Interviewer: The target is a YlxR domain-containing protein from Chloroflexota: MPSAKPRRRPHLPQRTCVGCRQVLAKRSLTRVVRGPEGVRVDPSGKAPGRGAYVHDQGSCWEAALRGPLARALRTELSSEVRVALAAHAASLRAEAHG

The starting binder is a nanobody, numbered sequentially along its chain: EVQLVESGGGVVQPGGSLRLSCAASGFTISTNNMYWYRQAAGIERELIASIVKDGKTVYADSVKGRFTISRDNSENTMYLQMNSLRAEDTGLYYCVKIPPWGGPLIGFNLVWGQGTLVTVSS

Backbone model:
């Protein structure tokens, strides 16, 4: 068989970042989930509920917070959630500049 | 117990300056990312300045070049130097400690101070 098809891990899951709308490997994204106790970050990727994925870089979180994250989760984000996620975005931007 | 106390607000003319303080107890400022937020009446809190634990800073576009965040680790205190103040800078200013990313975010467990009021009026 020709070598034009490189050896890849074709079963690596991919998801769309709601911030930049790029399709990325799931492991490079952070899942945010809406559950019965509200919106939270889901490091396991397995928490039940409606989820959305954000590329873990500041610009993606900032874009997601302008509307797409709330729309994907079909809920308003509380001020505490928005504060925490905005701070995370700022920290990622600080790390990228250094 | 983790506590944050803001001070240094007041009434100032446009173009004036103020320095805000955020005194922390129950944790060490220098090993945490710290943030300043402000809230004008009827508006959501806005993140305006951040200092990460390695000392790097990020500012909202609305305050870049006018505000400077800093800290004094010997006094466990964070500062916000505000220059060239404008009427739209009027609001209640808060410092906040946010839980580390990767722990449970049950209610996000934010720690806020009481806020310090800044009024910029002619």
């Amino acid at each position: 068989m020709p070598s034009a098809k490189p050896r890849r891990r074709p079963h690596l899951p991919q998801r769309t970042c709601v911030g930049c709308r790029q399709v990325l490997a799931k492991r490079s994204l952070t899942r945010v989930v809406r559950g019965p106790e509200g919106v939270r970050v889901d490091p396991s990727g397995k928490a039940p509920g409606r989820g959305a994925y954000v590329h873990d870089q500041g610009s993606c979180w900032e874009a997601a917070l302008r509307g797409p994250l709330a729309r994907a989760l079909r809920t308003e984000l509380s001020s505490e959630v928005r504060v925490a996620l905005a701070a995370h975005a700022a920290s990622l931007r600080a790390e990228a500049h250094g | 117990e983790v506590q944050l106390v803001e001070s240094g607000g007041g009434v100032v003319q446009p173009g004036g300056s103020l320095r805000l303080s955020c005194a922390a107890s129950g944790f060490t400022i220098s090993t945490n990312n710290m943030y300043w937020y402000r809230q004008a009446a009827g508006i959501e809190r806005e993140l305006i300045a951040s200092i990460v634990k390695d000392g790097k800073t990020v500012y909202a576009d609305s305050v870049k070049g006018r505000f400077t965040i800093s800290r004094d680790n010997s006094e466990n205190t964070m500062y916000l130097q505000m220059n060239s103040l404008r009427a739209e800078d009027t609001g209640l200013y808060y410092c906040v400690k946010i839980p580390p990313w990767g722990g449970p975010l049950i209610g996000f467990n934010l720690v806020w101070g009481q806020g310090t009021l800044v009024t910029v009026s002619s």

How does it sit?

Designer: The structures and all effects on binding are computed predictions, not measurements. The nanobody lies along a target helix. Its Y37, L47, I98, F108, L110 and W112 cover the stretch from target E80 to A87, and its E44 forms a salt bridge with target R82. In CDR1, N33 and Y35 hydrogen-bond to target S91, while CDR2 gathers around target A94. From CDR3, W101 reaches target V41, W61, L85 and H88.

Interviewer: What does Y to D at position 35 do?

Designer: That candidate ranks far worse. The tyrosine rests on target A87 and bonds to S91, whereas aspartate leaves the binder without a reliable placement. A short, charged side chain probably suits this helix face poorly.

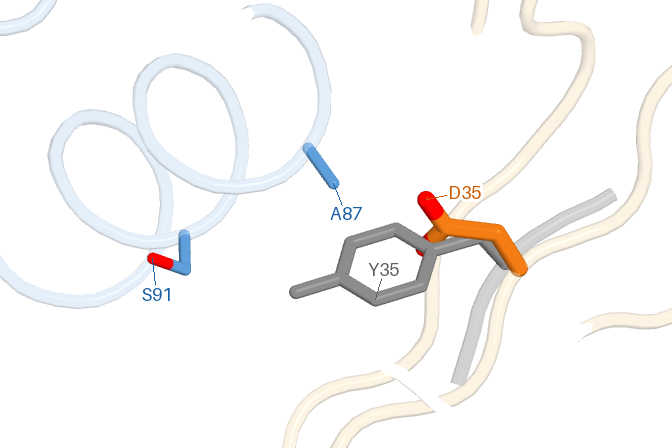
Y to D at position 35, with the old side chain gray, the new one orange, and target A87 and S91 blue. Here and below, any dashes link polar atoms that lie close in one sampled model; the text follows the consensus of the predictions, so the two can differ.

Interviewer: And I to E at position 98, in CDR3?

Designer: It is predicted to impair binding severely. Isoleucine covers target V83, A84 and A87; with glutamate, the binding arrangement is uncertain. The likely problem is putting a charge against a nonpolar patch.

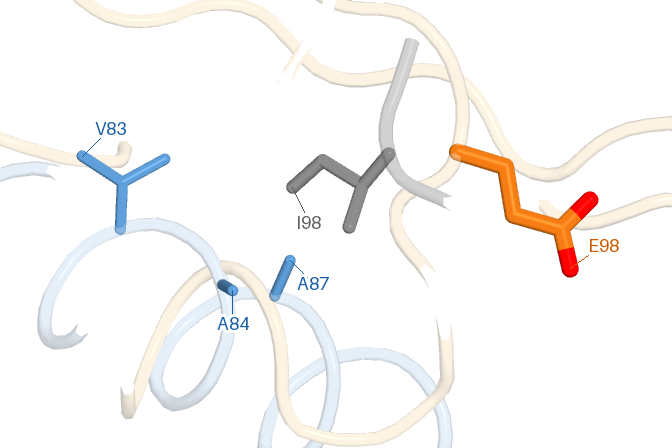
I to E at position 98, laid onto the earlier design's pose, with target V83, A84 and A87.

Interviewer: What about L to D at position 105, in the same loop?

Designer: This ranks better and becomes the reference, the design that edits now build on. Leucine lies against target V41, while aspartate just grazes target R40, and binder I98 loses contact with target A87. Attraction to the positive arginine may explain the gain, though the contact is slight.

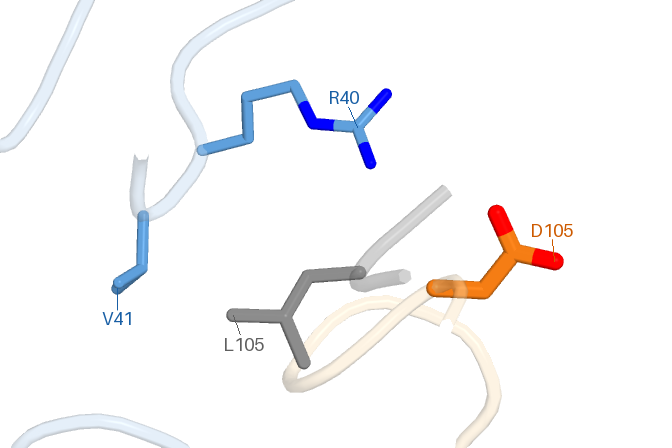
L to D at position 105, with target R40 and V41.

Interviewer: How does K to Y at position 56, in CDR2, fare?

Designer: It is expected to reduce affinity sharply. Tyrosine keeps the lysine's contact with target A94 and adds H97, but binder V58 parts from target R93. That exchange doesn't readily explain so large a drop.

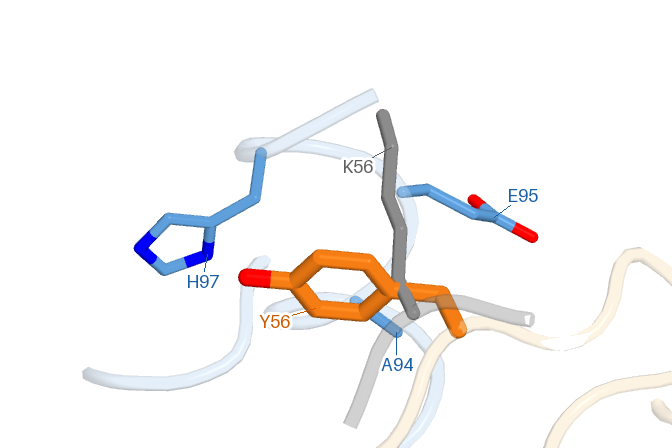
K to Y at position 56, with target A94, E95 and H97.

Interviewer: And K to F at position 56?

Designer: It also ranks far worse. Where lysine meets target A94, phenylalanine yields no dependable model of the complex. Both rings remove a flexible, positive side chain near target E95, which may be their shared fault.

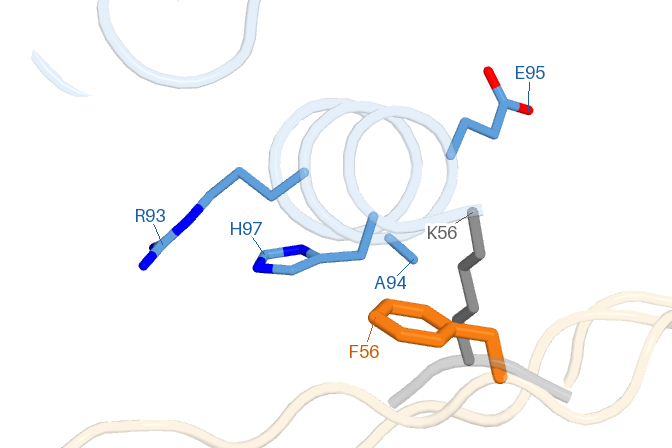
K to F at position 56, with target R93, A94, E95 and H97.

Interviewer: What happens with Y to V at position 35?

Designer: Binding is predicted to be greatly impaired. Valine hardly reaches target A87 and cannot hydrogen-bond to S91. Binder L47 and I98 pick up target A87, and binder L110 replaces I98 on target A84. Valine seems too small for the space.

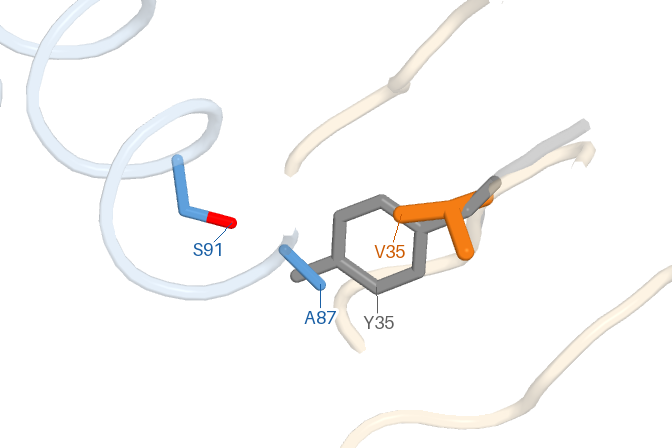
Y to V at position 35, with target A87 and S91.

Interviewer: What about S to T at position 50, in CDR2?

Designer: The edit is expected to enhance affinity, and it is carried forward. Serine only brushes target A90, but threonine sits against it, its extra methyl group plausibly filling a gap. Binder V58 also gains contact with that alanine, and binder K56 hydrogen-bonds to the backbone of target E95.

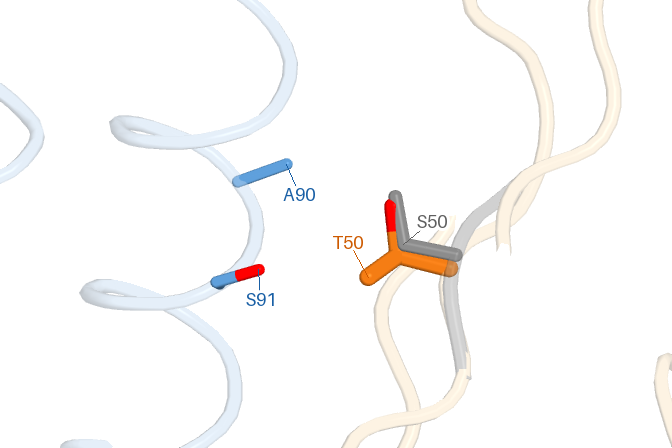
S to T at position 50, with target A90 and S91.

Interviewer: And Y to F at position 35?

Designer: This candidate ranks better and is the new reference. The ring stays on target A87, although the hydrogen bond to S91 goes, as does the one from binder K56 to target E95. The ring appears to matter more than the hydroxyl, whose bond may not repay the cost of leaving water.

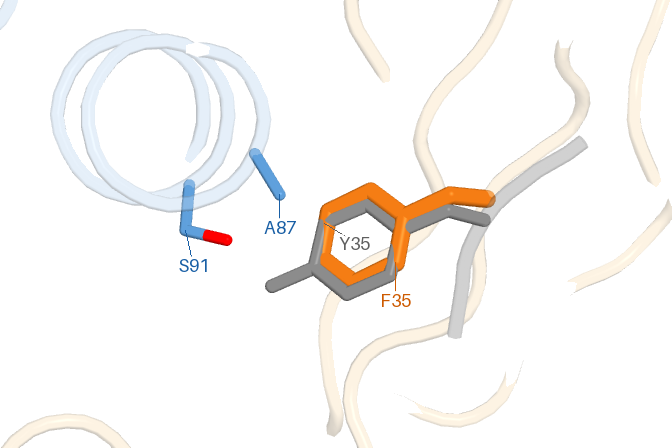
Y to F at position 35, with target A87 and S91.

Interviewer: How about L to R at position 110, in CDR3?

Designer: A large reduction in affinity is expected. Leucine lies against target E80 and V83, and with arginine no trustworthy pose emerges. Despite the nearby glutamate, this spot seems to need nonpolar packing.

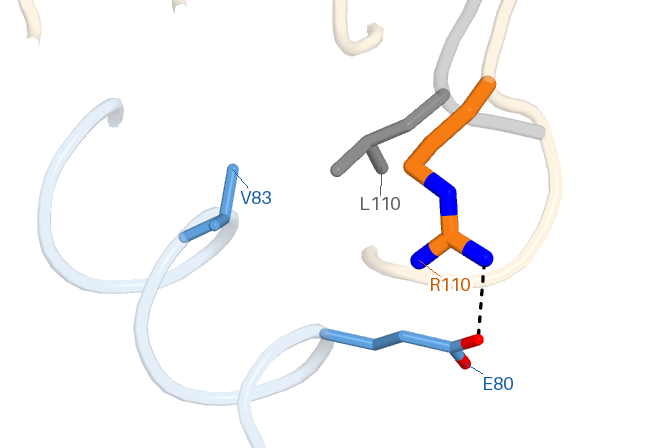
L to R at position 110, with target E80 and V83.

Interviewer: What does W to T at position 101 do?

Designer: It ranks far worse. Threonine keeps the packing and hydrogen bond that the reference's tryptophan makes with target H88, but loses V41, W61 and L85. Binder D105 also loses the salt bridge it now has with target R40, and binder I106 leaves target V41 and V81. The large ring probably anchors the loop.

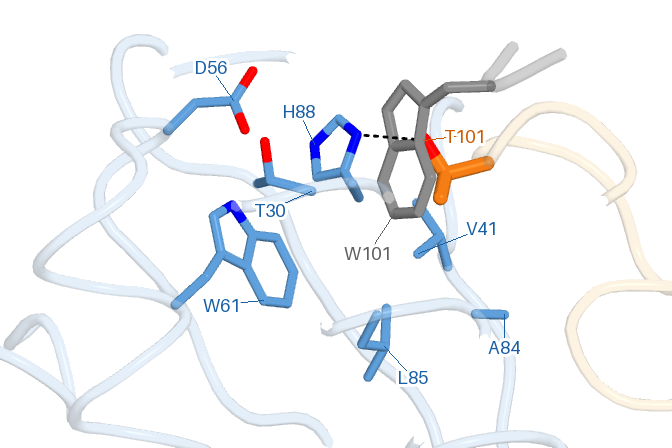
W to T at position 101, with target residues including V41, W61, L85 and H88.

Interviewer: And F to L at position 35?

Designer: That is predicted to impair binding heavily. Leucine still meets target A87, but binder N33 loses its bond to target S91, and binder L47 and V58 leave target A86 and A90. New contacts form elsewhere with target E95 and A84, apparently without compensating. A flat ring may seat the surrounding interface better than a branched chain.

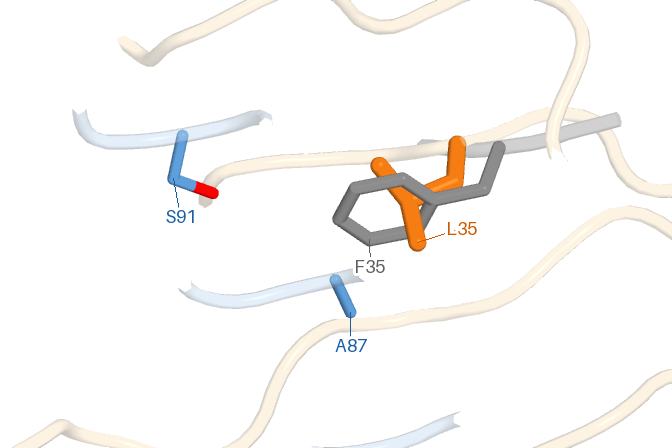
F to L at position 35, with target A87 and S91.

Interviewer: What about G to V at position 103, in CDR3?

Designer: The candidate ranks far worse. Glycine skims target V41, while valine finds no consistent partner. Binder I98 regains target A87, but binder I106 loses target V81 and L85. Perhaps the loop needs a backbone shape that glycine adopts more easily.

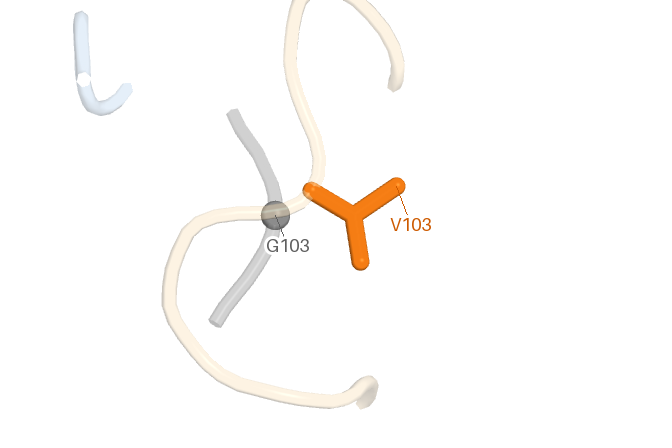
G to V at position 103, with no target residue close enough to be drawn.

Interviewer: How does W to Q at position 101 compare?

Designer: It is expected to reduce affinity greatly. Of the tryptophan's target partners, glutamine keeps only H88, without the hydrogen bond. Binder V58, D105 and I106 lose their respective holds on target R93, R40 and V81. A slender polar chain seemingly cannot replace the broad ring.

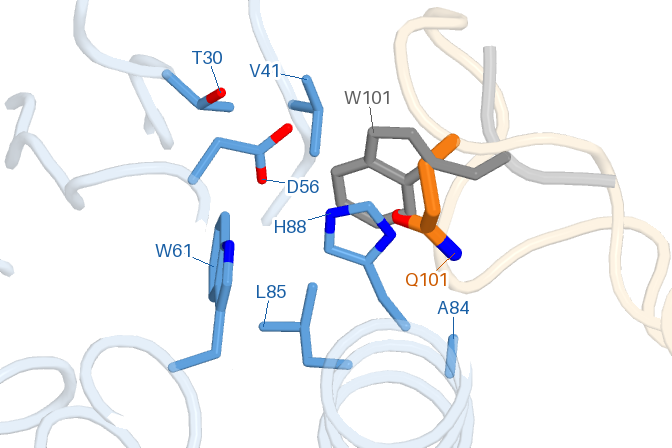
W to Q at position 101, with target residues including V41, W61, L85 and H88.

Interviewer: And V to F at position 58, in CDR2?

Designer: It ranks about the same, so valine stays. Either side chain covers target A90, R93 and A94. Binder L47, K56 and P104 add contacts with target A90, E95 and R40, respectively, to no clear benefit. There appears to be room for bulk here without a need for it.

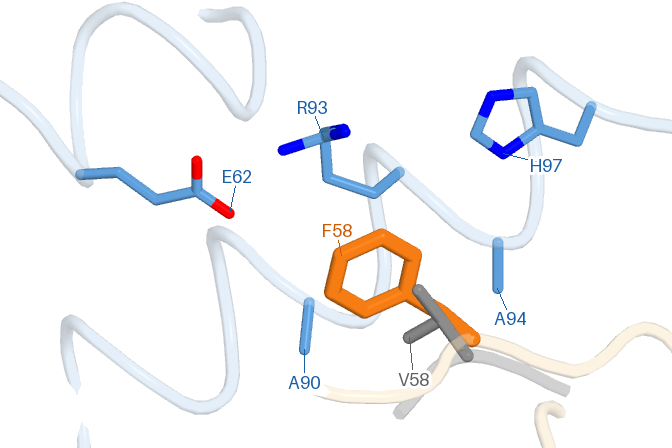
V to F at position 58, with target E62, A90, R93, A94 and H97.

Interviewer: What about its neighbour, T to W at position 57?

Designer: Predicted binding is essentially unchanged, and the reference keeps threonine. Both residues make only glancing contact with target A94, suggesting that the side chain points away from the interface.

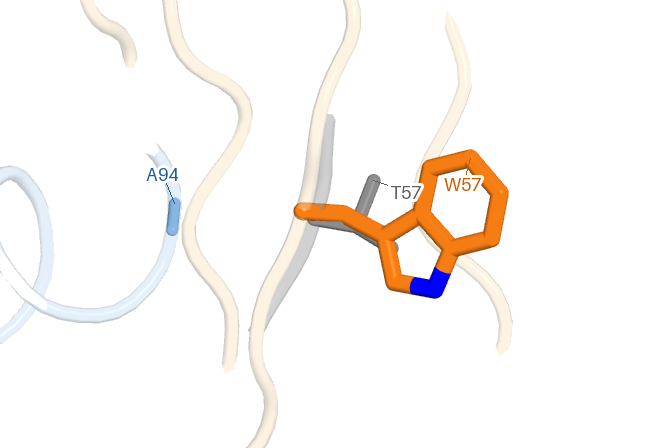
T to W at position 57, with target A94.

Interviewer: What happens with G to I at position 107, in CDR3?

Designer: It ranks worse. Glycine lightly touches target E80, V81 and A84, whereas isoleucine grazes R40. Binder K56 regains its bond to target E95, but binder D105 loses its salt bridge and I106 leaves target V81 and L85. The added bulk likely displaces the loop.

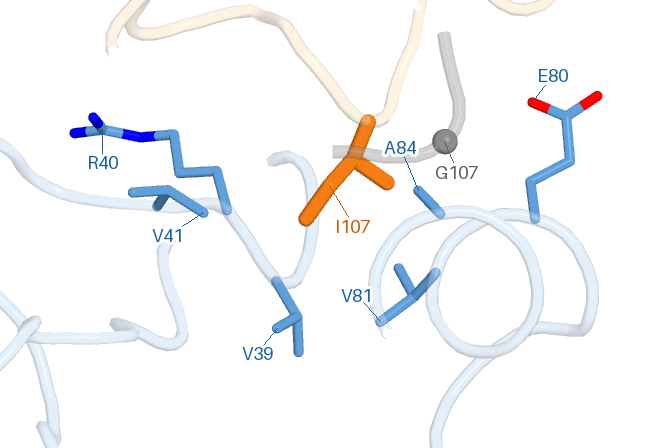
G to I at position 107, with target V39, R40, V41, E80, V81 and A84.

Interviewer: And D to I at position 105?

Designer: This edit is predicted to impair binding. The salt bridge with target R40 gives way to simple packing, and binder I106 loses target R40, V81 and L85, although binder K56, I98 and F108 gain contacts. With leucine and isoleucine both behind aspartate, the negative charge looks useful here.

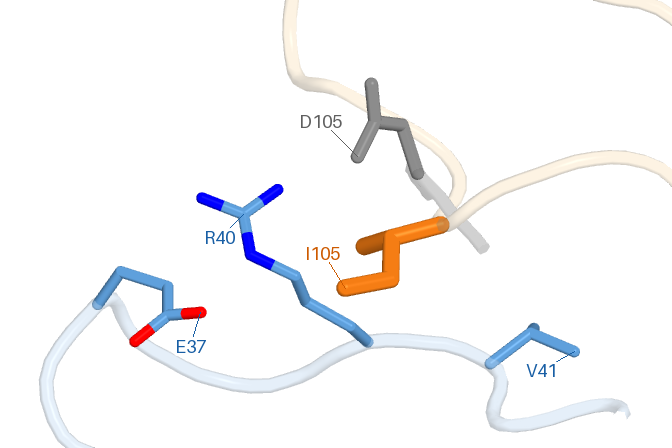
D to I at position 105, with target E37, R40 and V41.

Interviewer: Which design ranks best overall?

Designer: The one combining L to D at position 105, S to T at position 50 and Y to F at position 35. It ranks far better than the start, and its interface is confidently predicted. Its sequence is: EVQLVESGGGVVQPGGSLRLSCAASGFTISTNNMFWYRQAAGIERELIATIVKDGKTVYADSVKGRFTISRDNSENTMYLQMNSLRAEDTGLYYCVKIPPWGGPDIGFNLVWGQGTLVTVSS

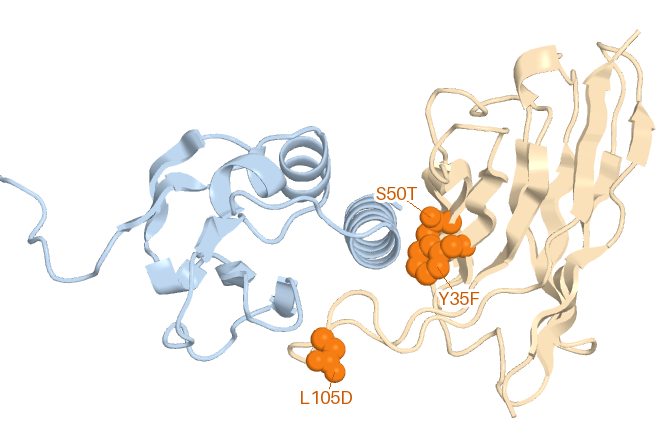
The whole final complex, with the target pale blue, the binder pale orange, and side chains that differ from the start as orange spheres.

Interviewer: So what does this target want from a binder?

Designer: The predictions favor close, largely nonpolar packing along the target helix: the binder's F35 on A87, its T50 on A90, its I98 on A84 and its L110 on V83. In CDR3 they favor tryptophan at 101, spanning target V41, W61, L85 and H88, and aspartate at 105, facing target R40. Glycines at 103 and 107 seem to let binder I106 settle against target V81 and L85. Binder positions 57 and 58 tolerate the larger residues tried, without gain.

The predictions argue against charge at binder positions 35, 98 and 110, aliphatic replacements for the ring at 35, and smaller polar residues at 101. They also disfavor aromatic rings in place of K56, hydrophobic chains at 105, and branched side chains in place of those loop glycines.